Side-chain swaps in a nanobody designed against ferrous iron transport protein A

The target was ferrous iron transport protein A from Actinomycetes.

Target sequence: MQSPLDLLASLPLNTRVVVRRRLDDGFTDSLGDLIARDGTSCTVRTRRGDDVVLLSDVAAAKTVPPPPPRRAPRRGTA

Starting nanobody, numbered sequentially along the chain: EVQVVESGGGLVQPGGSLRLSCAASGFSSDLLFRDFGWYRQAPGNQHERVAIIDTDGNTIYPDSVKGRFTISRDNAKNTGYLQMNSLKSEDTAVYYCATHTLSTGGNTYDYWGQGTQVTVSS

Structure prediction before any mutation:
Amino acid sequence: MQSPLDLLASLPLNTRVVVRRRLDDGFTDSLGDLIARDGTSCTVRTRRGDDVVLLSDVAAAKTVPPPPPRRAPRRGTA
Amino acid sequence: EVQVVESGGGLVQPGGSLRLSCAASGFSSDLLFRDFGWYRQAPGNQHERVAIIDTDGNTIYPDSVKGRFTISRDNAKNTGYLQMNSLKSEDTAVYYCATHTLSTGGNTYDYWGQGTQVTVSS
């Protein structure tokens, strides 16, 4: 719909996002709050820390709703 | 439960073609990304990635297969495909499909199929 860069430039700061970067041999994702941006990068505050993402590496970006609370067991990922 | 099943392997002459299929099922509804990846392993070697496609159609290929292999997907059927053209003897391997998922909660899961043999031989 909208390009990923146009989306990231337009969103209010603190919007929850996922930003996917292209690597030589795969993708990597930064999921968290969009806390900063400038003309060359954005910063996503993830649960593991702050990811500074070069916009030239971005393959996809989406807004993300909060995870649903309905799953009662706290089943970690494998 | 997510299941991943490959099909389409076999014996083919050099220069020939094969199309592999990867049927996946059982995905939850809370996924941000659901990638298909194709990997191969010949005896004595590490796994080699040969293609990845994400939900949005972004693809990545290593140089060893670029121009010869094409990954695609049919999202309505939860199926990924690998079209392999101009096959060479060095493409002989067990080929594995994987799905790599990311949930809205930030959880990642990888699901692997059992593998399908591709043999390129005269």

All structures and binding outcomes here were computed, and none was checked by experiment.

The first trial combined L32V in the nanobody's CDR1 with G106D in CDR3. L32 had rested against target V18, L31 and V64, with a backbone hydrogen bond to target K62, while G106 had only grazed target L31 and R47. The pair was predicted to strengthen binding, and the variant became the current lead. V32 kept the hydrogen bond and the V64 contact. D106 lay against target L31 and formed a salt bridge with target R48. Nearby, binder L102 also reached target L31, and binder G105 lost its backbone hydrogen bond to target R47. A carboxylate beside neighbouring arginines was a plausible source of the gain, though neither swap was tested alone.

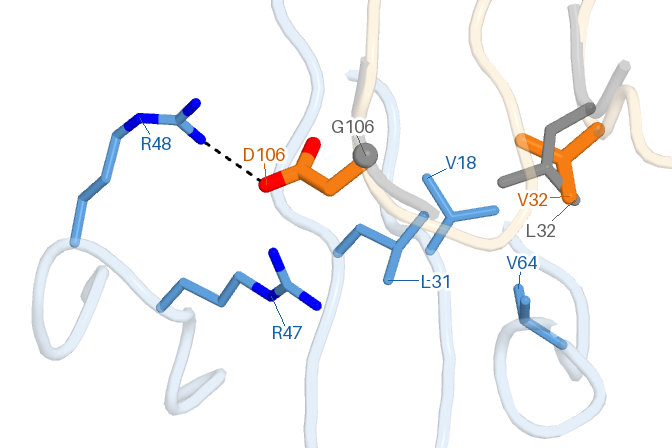
L32V and G106D near target V18, L31, R47, R48 and V64, with old side chains in gray, new ones in orange and target residues in blue. In every panel, a dashed line is a polar contact in that particular model; a bond that most other predictions lack is treated as absent in the text.

The second trial made D35Y in CDR1 and I60H in CDR2. D35 had formed a salt bridge with target R20, and I60 had lain across target R22, D25, G26 and F27. This variant was predicted to bind far worse and was dropped. It could not be placed reliably on the target, so there were no new contacts to read. Either the missing charge or the more polar side chain at 60 could have been responsible.

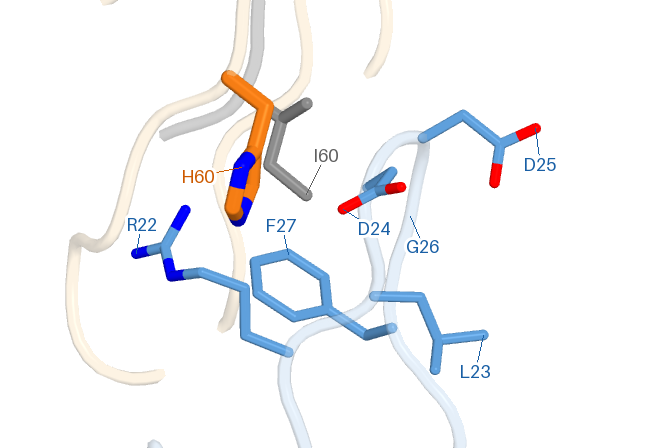
I60H, superimposed on the earlier design's pose, beside target residues R22 through F27.

In the third trial, D35W alone replaced the binder aspartate that paired with target R20. The swap was predicted to be severely damaging and was not kept. No dependable binding mode emerged. Tryptophan is bulky and cannot balance an arginine's charge, which suggested that the position needed a small acid, and that the tyrosine might have sufficed to spoil the previous variant.

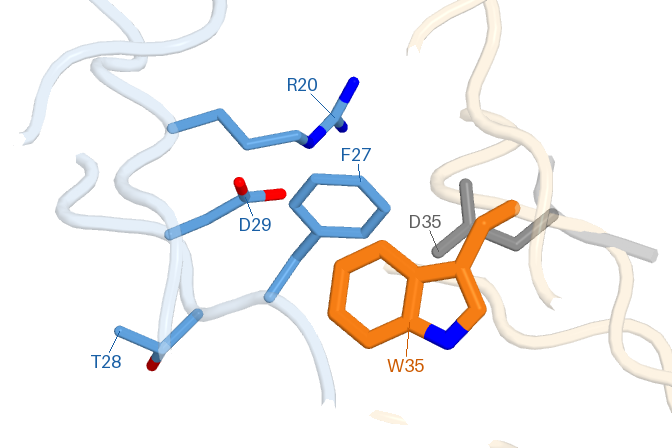
D35W with target R20, F27, T28 and D29.

The fourth trial brought in S28T in CDR1 and T55D in CDR2, where neither old residue had touched the target consistently. The result was superior by the score, and both swaps joined the current lead. Binder T28 still made no lasting contact, but D55 formed a salt bridge with target K62, while binder I60 lost touch with target R22. Placing another acid against this basic surface may have helped, although a contribution from S28T could not be excluded.

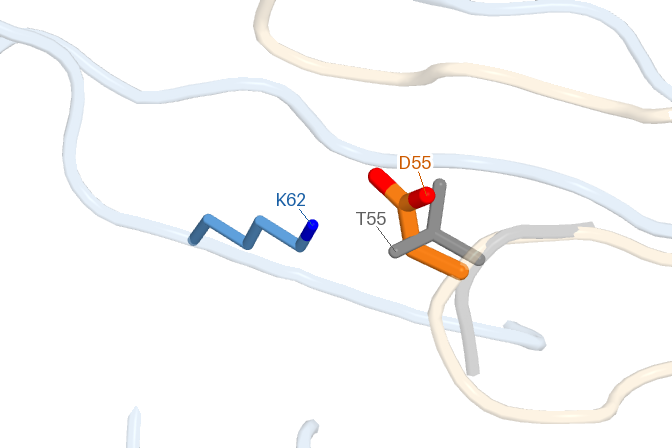
T55D beside target K62.

Next came F33I in CDR1 with L102I in CDR3. F33 had nestled among target V18, R20, D29, A60 and K62, and L102 had leaned on target D29. Together the swaps were predicted to be strongly deleterious, so the current lead stood. The modelled complex was too uncertain to interpret. Both positions stayed hydrophobic, which pointed to shape: isoleucine lacks the flat face of a phenyl ring and branches closer to the backbone than leucine does. The loss could not be divided between them.

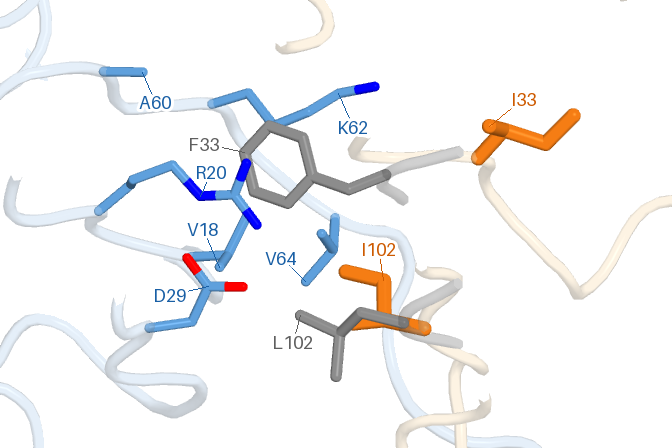
F33I and L102I among target V18, R20, D29, A60, K62 and V64.

The sixth trial lengthened two binder acids through D35E and D54E. Both aspartates had been salt-bridged to target R20, and D54, in CDR2, had also touched target F27. Predicted binding weakened sharply, and the pair was discarded. The nanobody found no well-defined position on the target. Since charge was conserved, the likely problem was reach, with an extra methylene at one or both sites carrying the carboxylate out of register with the arginine.

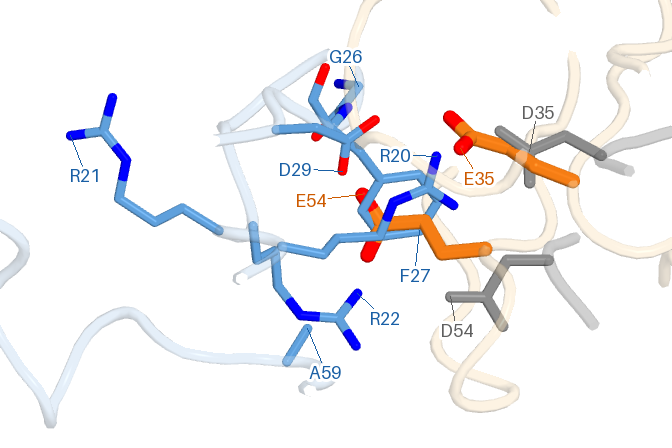
D54E and D35E, overlaid on the earlier design's pose, with target residues including R20, R22, F27 and D29.

The seventh trial was the single swap L102N, at the CDR3 leucine that had rested on target D29. It was far inferior by the score and went no further, leaving no trustworthy interface to inspect. Asparagine is close to leucine in size but polar, so the position seemed to depend on nonpolar surface, even though its neighbour on the target was an acid.

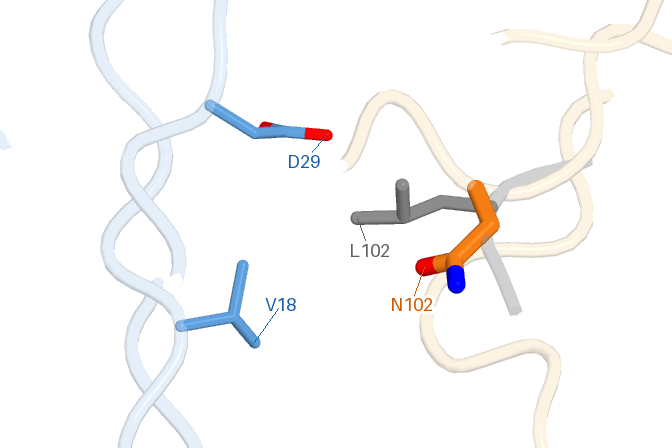
L102N near target V18 and D29.

The eighth trial exchanged one basic residue for another in CDR1 with R34K. The arginine had made no persistent contact with the target. This swap was predicted to be beneficial and was carried into the current lead. K34 did not engage the target either, but binder N58 in CDR2 gained a hydrogen bond to target R22. Any effect was presumably indirect, and the contacts did not show how it arose.

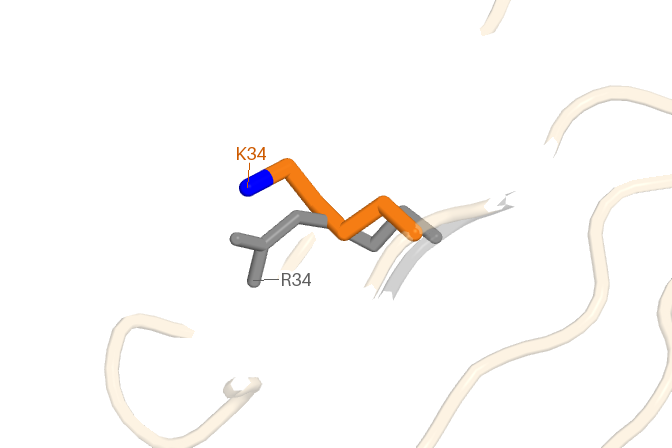
R34K in the binder, with no target residue close enough to draw.

In the ninth trial, V32L restored the original leucine and F33S changed its CDR1 neighbour. V32 had touched target V64 and hydrogen-bonded through the backbone to target K62, while F33 had covered the target patch of V18, R20, D29, A60 and K62. The combination was predicted to bind much worse and was set aside. No credible docked arrangement remained. Leucine at 32 had been compatible with the starting interface, so suspicion fell on the loss of the aromatic ring, although F33S was not tried by itself.

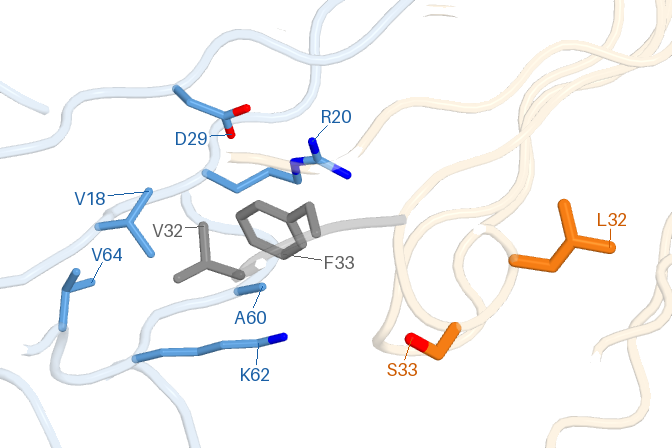
F33S and V32L, placed on the earlier design's pose, with target V18, R20, D29, A60, K62 and V64.

The tenth trial, L102G, removed the binder side chain that in the current lead contacted target D29 and L31. The prediction was a large weakening of binding, and the leucine stayed. The variant's placement was unresolved. Glycine offers no side-chain packing and may also loosen the loop, and together with the asparagine result this argued for a substantial hydrophobic group at 102.

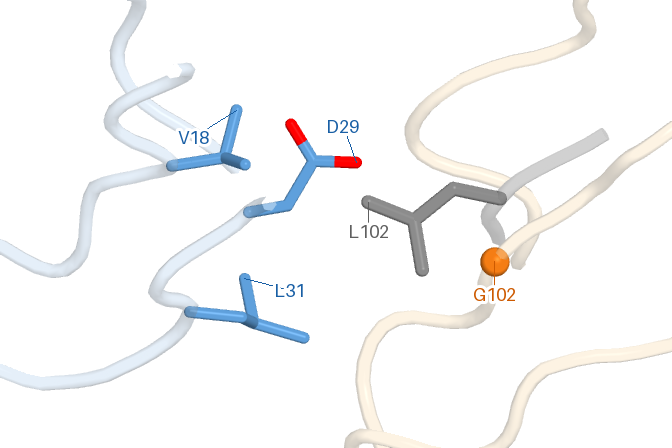
L102G with target V18, D29 and L31.

The eleventh trial paired N58D in CDR2 with D106I in CDR3. N58 had touched target F27 and hydrogen-bonded to target R22 and the backbone of target A59. D106 by now lay against target L31 and R47, holding the latter by a salt bridge and a backbone hydrogen bond. These swaps were predicted to be highly damaging and were rejected. With no reliable model of the complex, two explanations remained open. Aspartate at 58 lacks the amide that can donate a hydrogen bond to a backbone carbonyl, and isoleucine at 106 gives up the charge pairing.

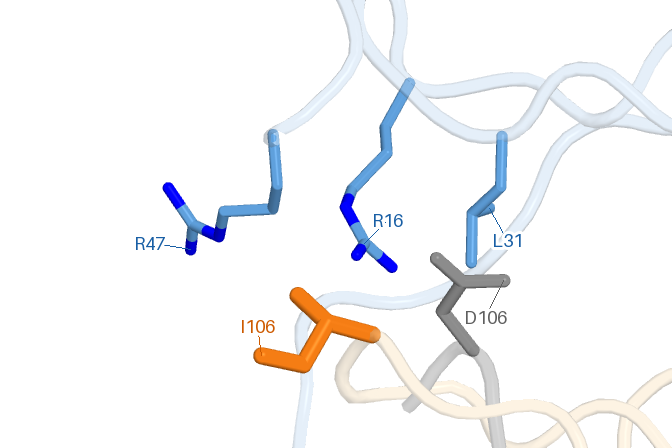
D106I near target R16, L31 and R47.

The twelfth trial made T59S in CDR2, where the threonine had formed a backbone hydrogen bond to target R22. The swap was predicted to be about neutral, and the current lead kept its threonine. Serine preserved the same bond. Because that interaction used the main chain, the threonine's methyl group probably mattered little.

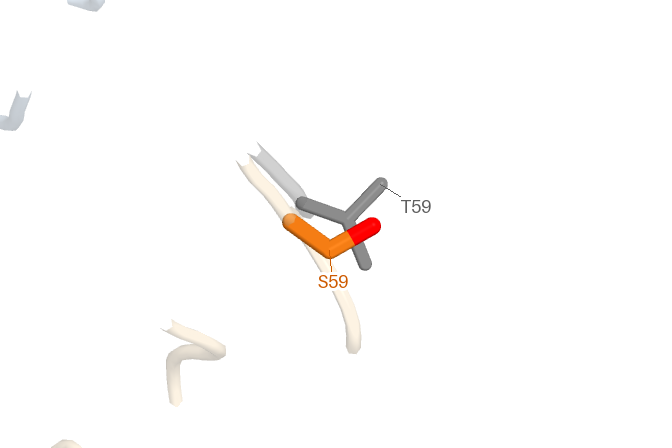
T59S in the binder, with no target residue near enough to be shown.

The thirteenth trial put L31T and V32I into CDR1. The binder's L31 had no stable contact with the target, and V32 had its backbone bond to target K62 and its contact with target V64. Binding was predicted to be worse, so neither swap was adopted. T31 stayed out of the interface, while I32 kept the valine's contacts and added target V18. Elsewhere, binder D30 reached target P68, binder D55 recovered a salt bridge to target K62 that had lapsed in the current lead, and binder F33 lost target A60. A small displacement of F33 might have outweighed the additions, but the contacts did not clearly explain the decline.

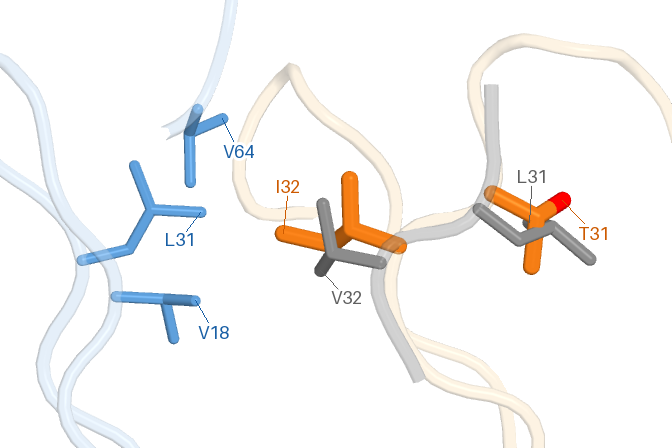
Binder swaps V32I and L31T with target V18, L31 and V64.

The fourth of the binder's swaps to be revisited or varied at an acidic site was the fourteenth trial, D35W with D106Q. D35 had paired with target R20, and D106 with target R47 while also touching target L31. By the score this variant was greatly inferior, and the current lead was unchanged. It yielded no interpretable interface. D35W alone had been enough for a large loss in an earlier background, so the result said little about glutamine at 106.

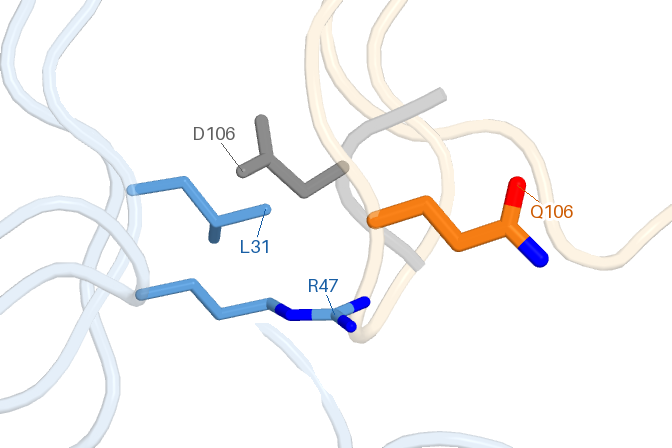
D106Q beside target L31 and R47.

The fifteenth trial reversed a charge in CDR2 with D54K. The aspartate had bridged to target R20 and lain against target F27. Lysine was predicted to be very deleterious there and was not retained. The nanobody no longer settled into a clear orientation. Most likely the swap both broke the salt bridge and set a long, positive side chain against the arginine.

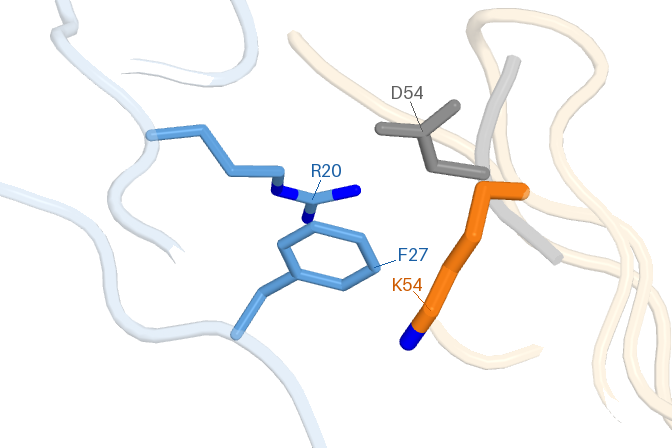
D54K with target R20 and F27.

The sixteenth trial applied D35N and D54I to the binder aspartates that shared target R20, the latter also contacting target F27. The variant was predicted to bind far worse and was abandoned. Its docking was again uncertain. Asparagine kept roughly the shape of D35, and isoleucine could in principle have packed against the phenylalanine, but neither carried a charge. Set beside the glutamate trial, this suggested that the site around R20 needed both negative charge and short reach.

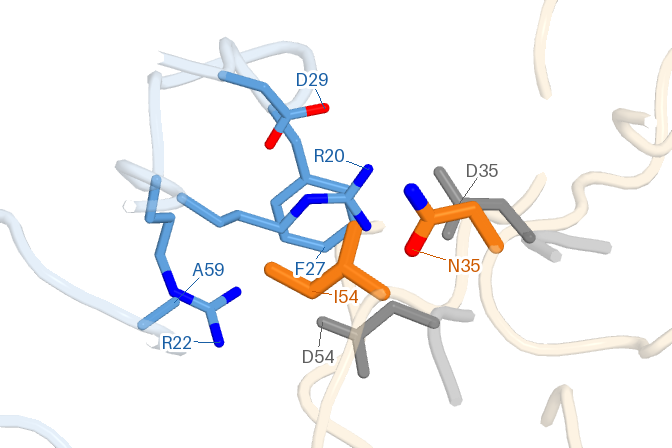
D54I and D35N, superimposed on the earlier design's pose, with target R20, R22, F27, D29 and A59.

The seventeenth trial introduced I52Y in CDR2 and T104I in CDR3. I52 had sat against target F27, and T104 had touched target V64 and P65 while making a backbone hydrogen bond to target R16. The two were predicted to weaken binding greatly and were not taken forward. Y52 still met F27, and I104 kept R16 and V64 but not P65. The nanobody as a whole shifted, however, so that binder N58 lost its hydrogen bonds to target R22 and A59, and binder T59 lost its bond to target R22. One reading was that the larger tyrosine levered CDR2 away, though T104I may have shared in the effect.

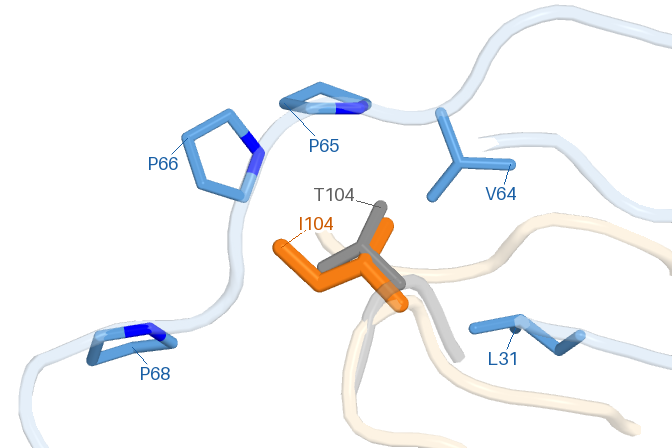
T104I near target L31, V64, P65, P66 and P68.

The eighteenth trial changed two CDR2 isoleucines through I52W and I60K. Both had contacted target F27, and I60 had also touched target D25 and G26. The pair was predicted to be heavily damaging, and the current lead was kept. No convincing complex was obtained. Tryptophan may have been too large for the space beside F27, as tyrosine may have been, and lysine replaced a compact hydrophobic group with a flexible, charged one. Their effects could not be separated.

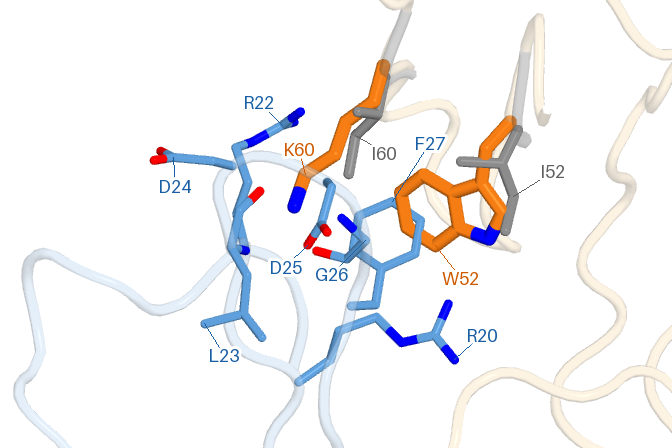
I60K and I52W, overlaid on the earlier design's pose, with target R20 and R22 through F27.

The best design overall was the one from the eighth trial, carrying S28T, L32V, R34K, T55D and G106D. It was predicted to bind far better than the starting nanobody, and its interface was modelled with confidence.

Final sequence: EVQVVESGGGLVQPGGSLRLSCAASGFTSDLVFKDFGWYRQAPGNQHERVAIIDDDGNTIYPDSVKGRFTISRDNAKNTGYLQMNSLKSEDTAVYYCATHTLSTGDNTYDYWGQGTQVTVSS

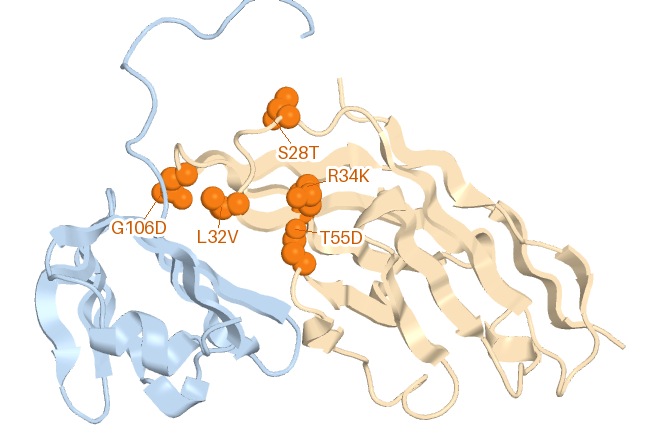
The whole final complex, with the target in pale blue, the binder in pale orange and side chains that differ from the start as orange spheres.

For this target, the predictions favored a binder that met basic residues with short acids. Binder D35 and D54 held target R20, and every variant that altered either fared far worse, even when the charge was kept. Binder D106 paired with target R47 in the final model, and D55 reached target K62 in some models but not the final one. Each arrived with a second swap, so their individual value was less certain.

The predictions also favored closely fitted nonpolar side chains on the binder: phenylalanine at 33 over the target's strands, leucine at 102 against target D29 and L31, isoleucines at 52 and 60 around target F27, and a modest valine at 32 by target V64. Of these, only position 102 was tested by single swaps. Binder N58 supplied an amide for hydrogen bonding, framework R49 bonded to the backbone of target D25, and positions 32, 59 and 104 added main-chain bonds, with serine tolerated at 59. The changes to avoid, on these predictions, were lengthening, neutralizing or reversing the acids at target R20, putting asparagine or glycine at binder 102 and, more tentatively, removing the ring at 33 or adding one at 52. The predicted gains came from swaps around this core that left its side chains in place.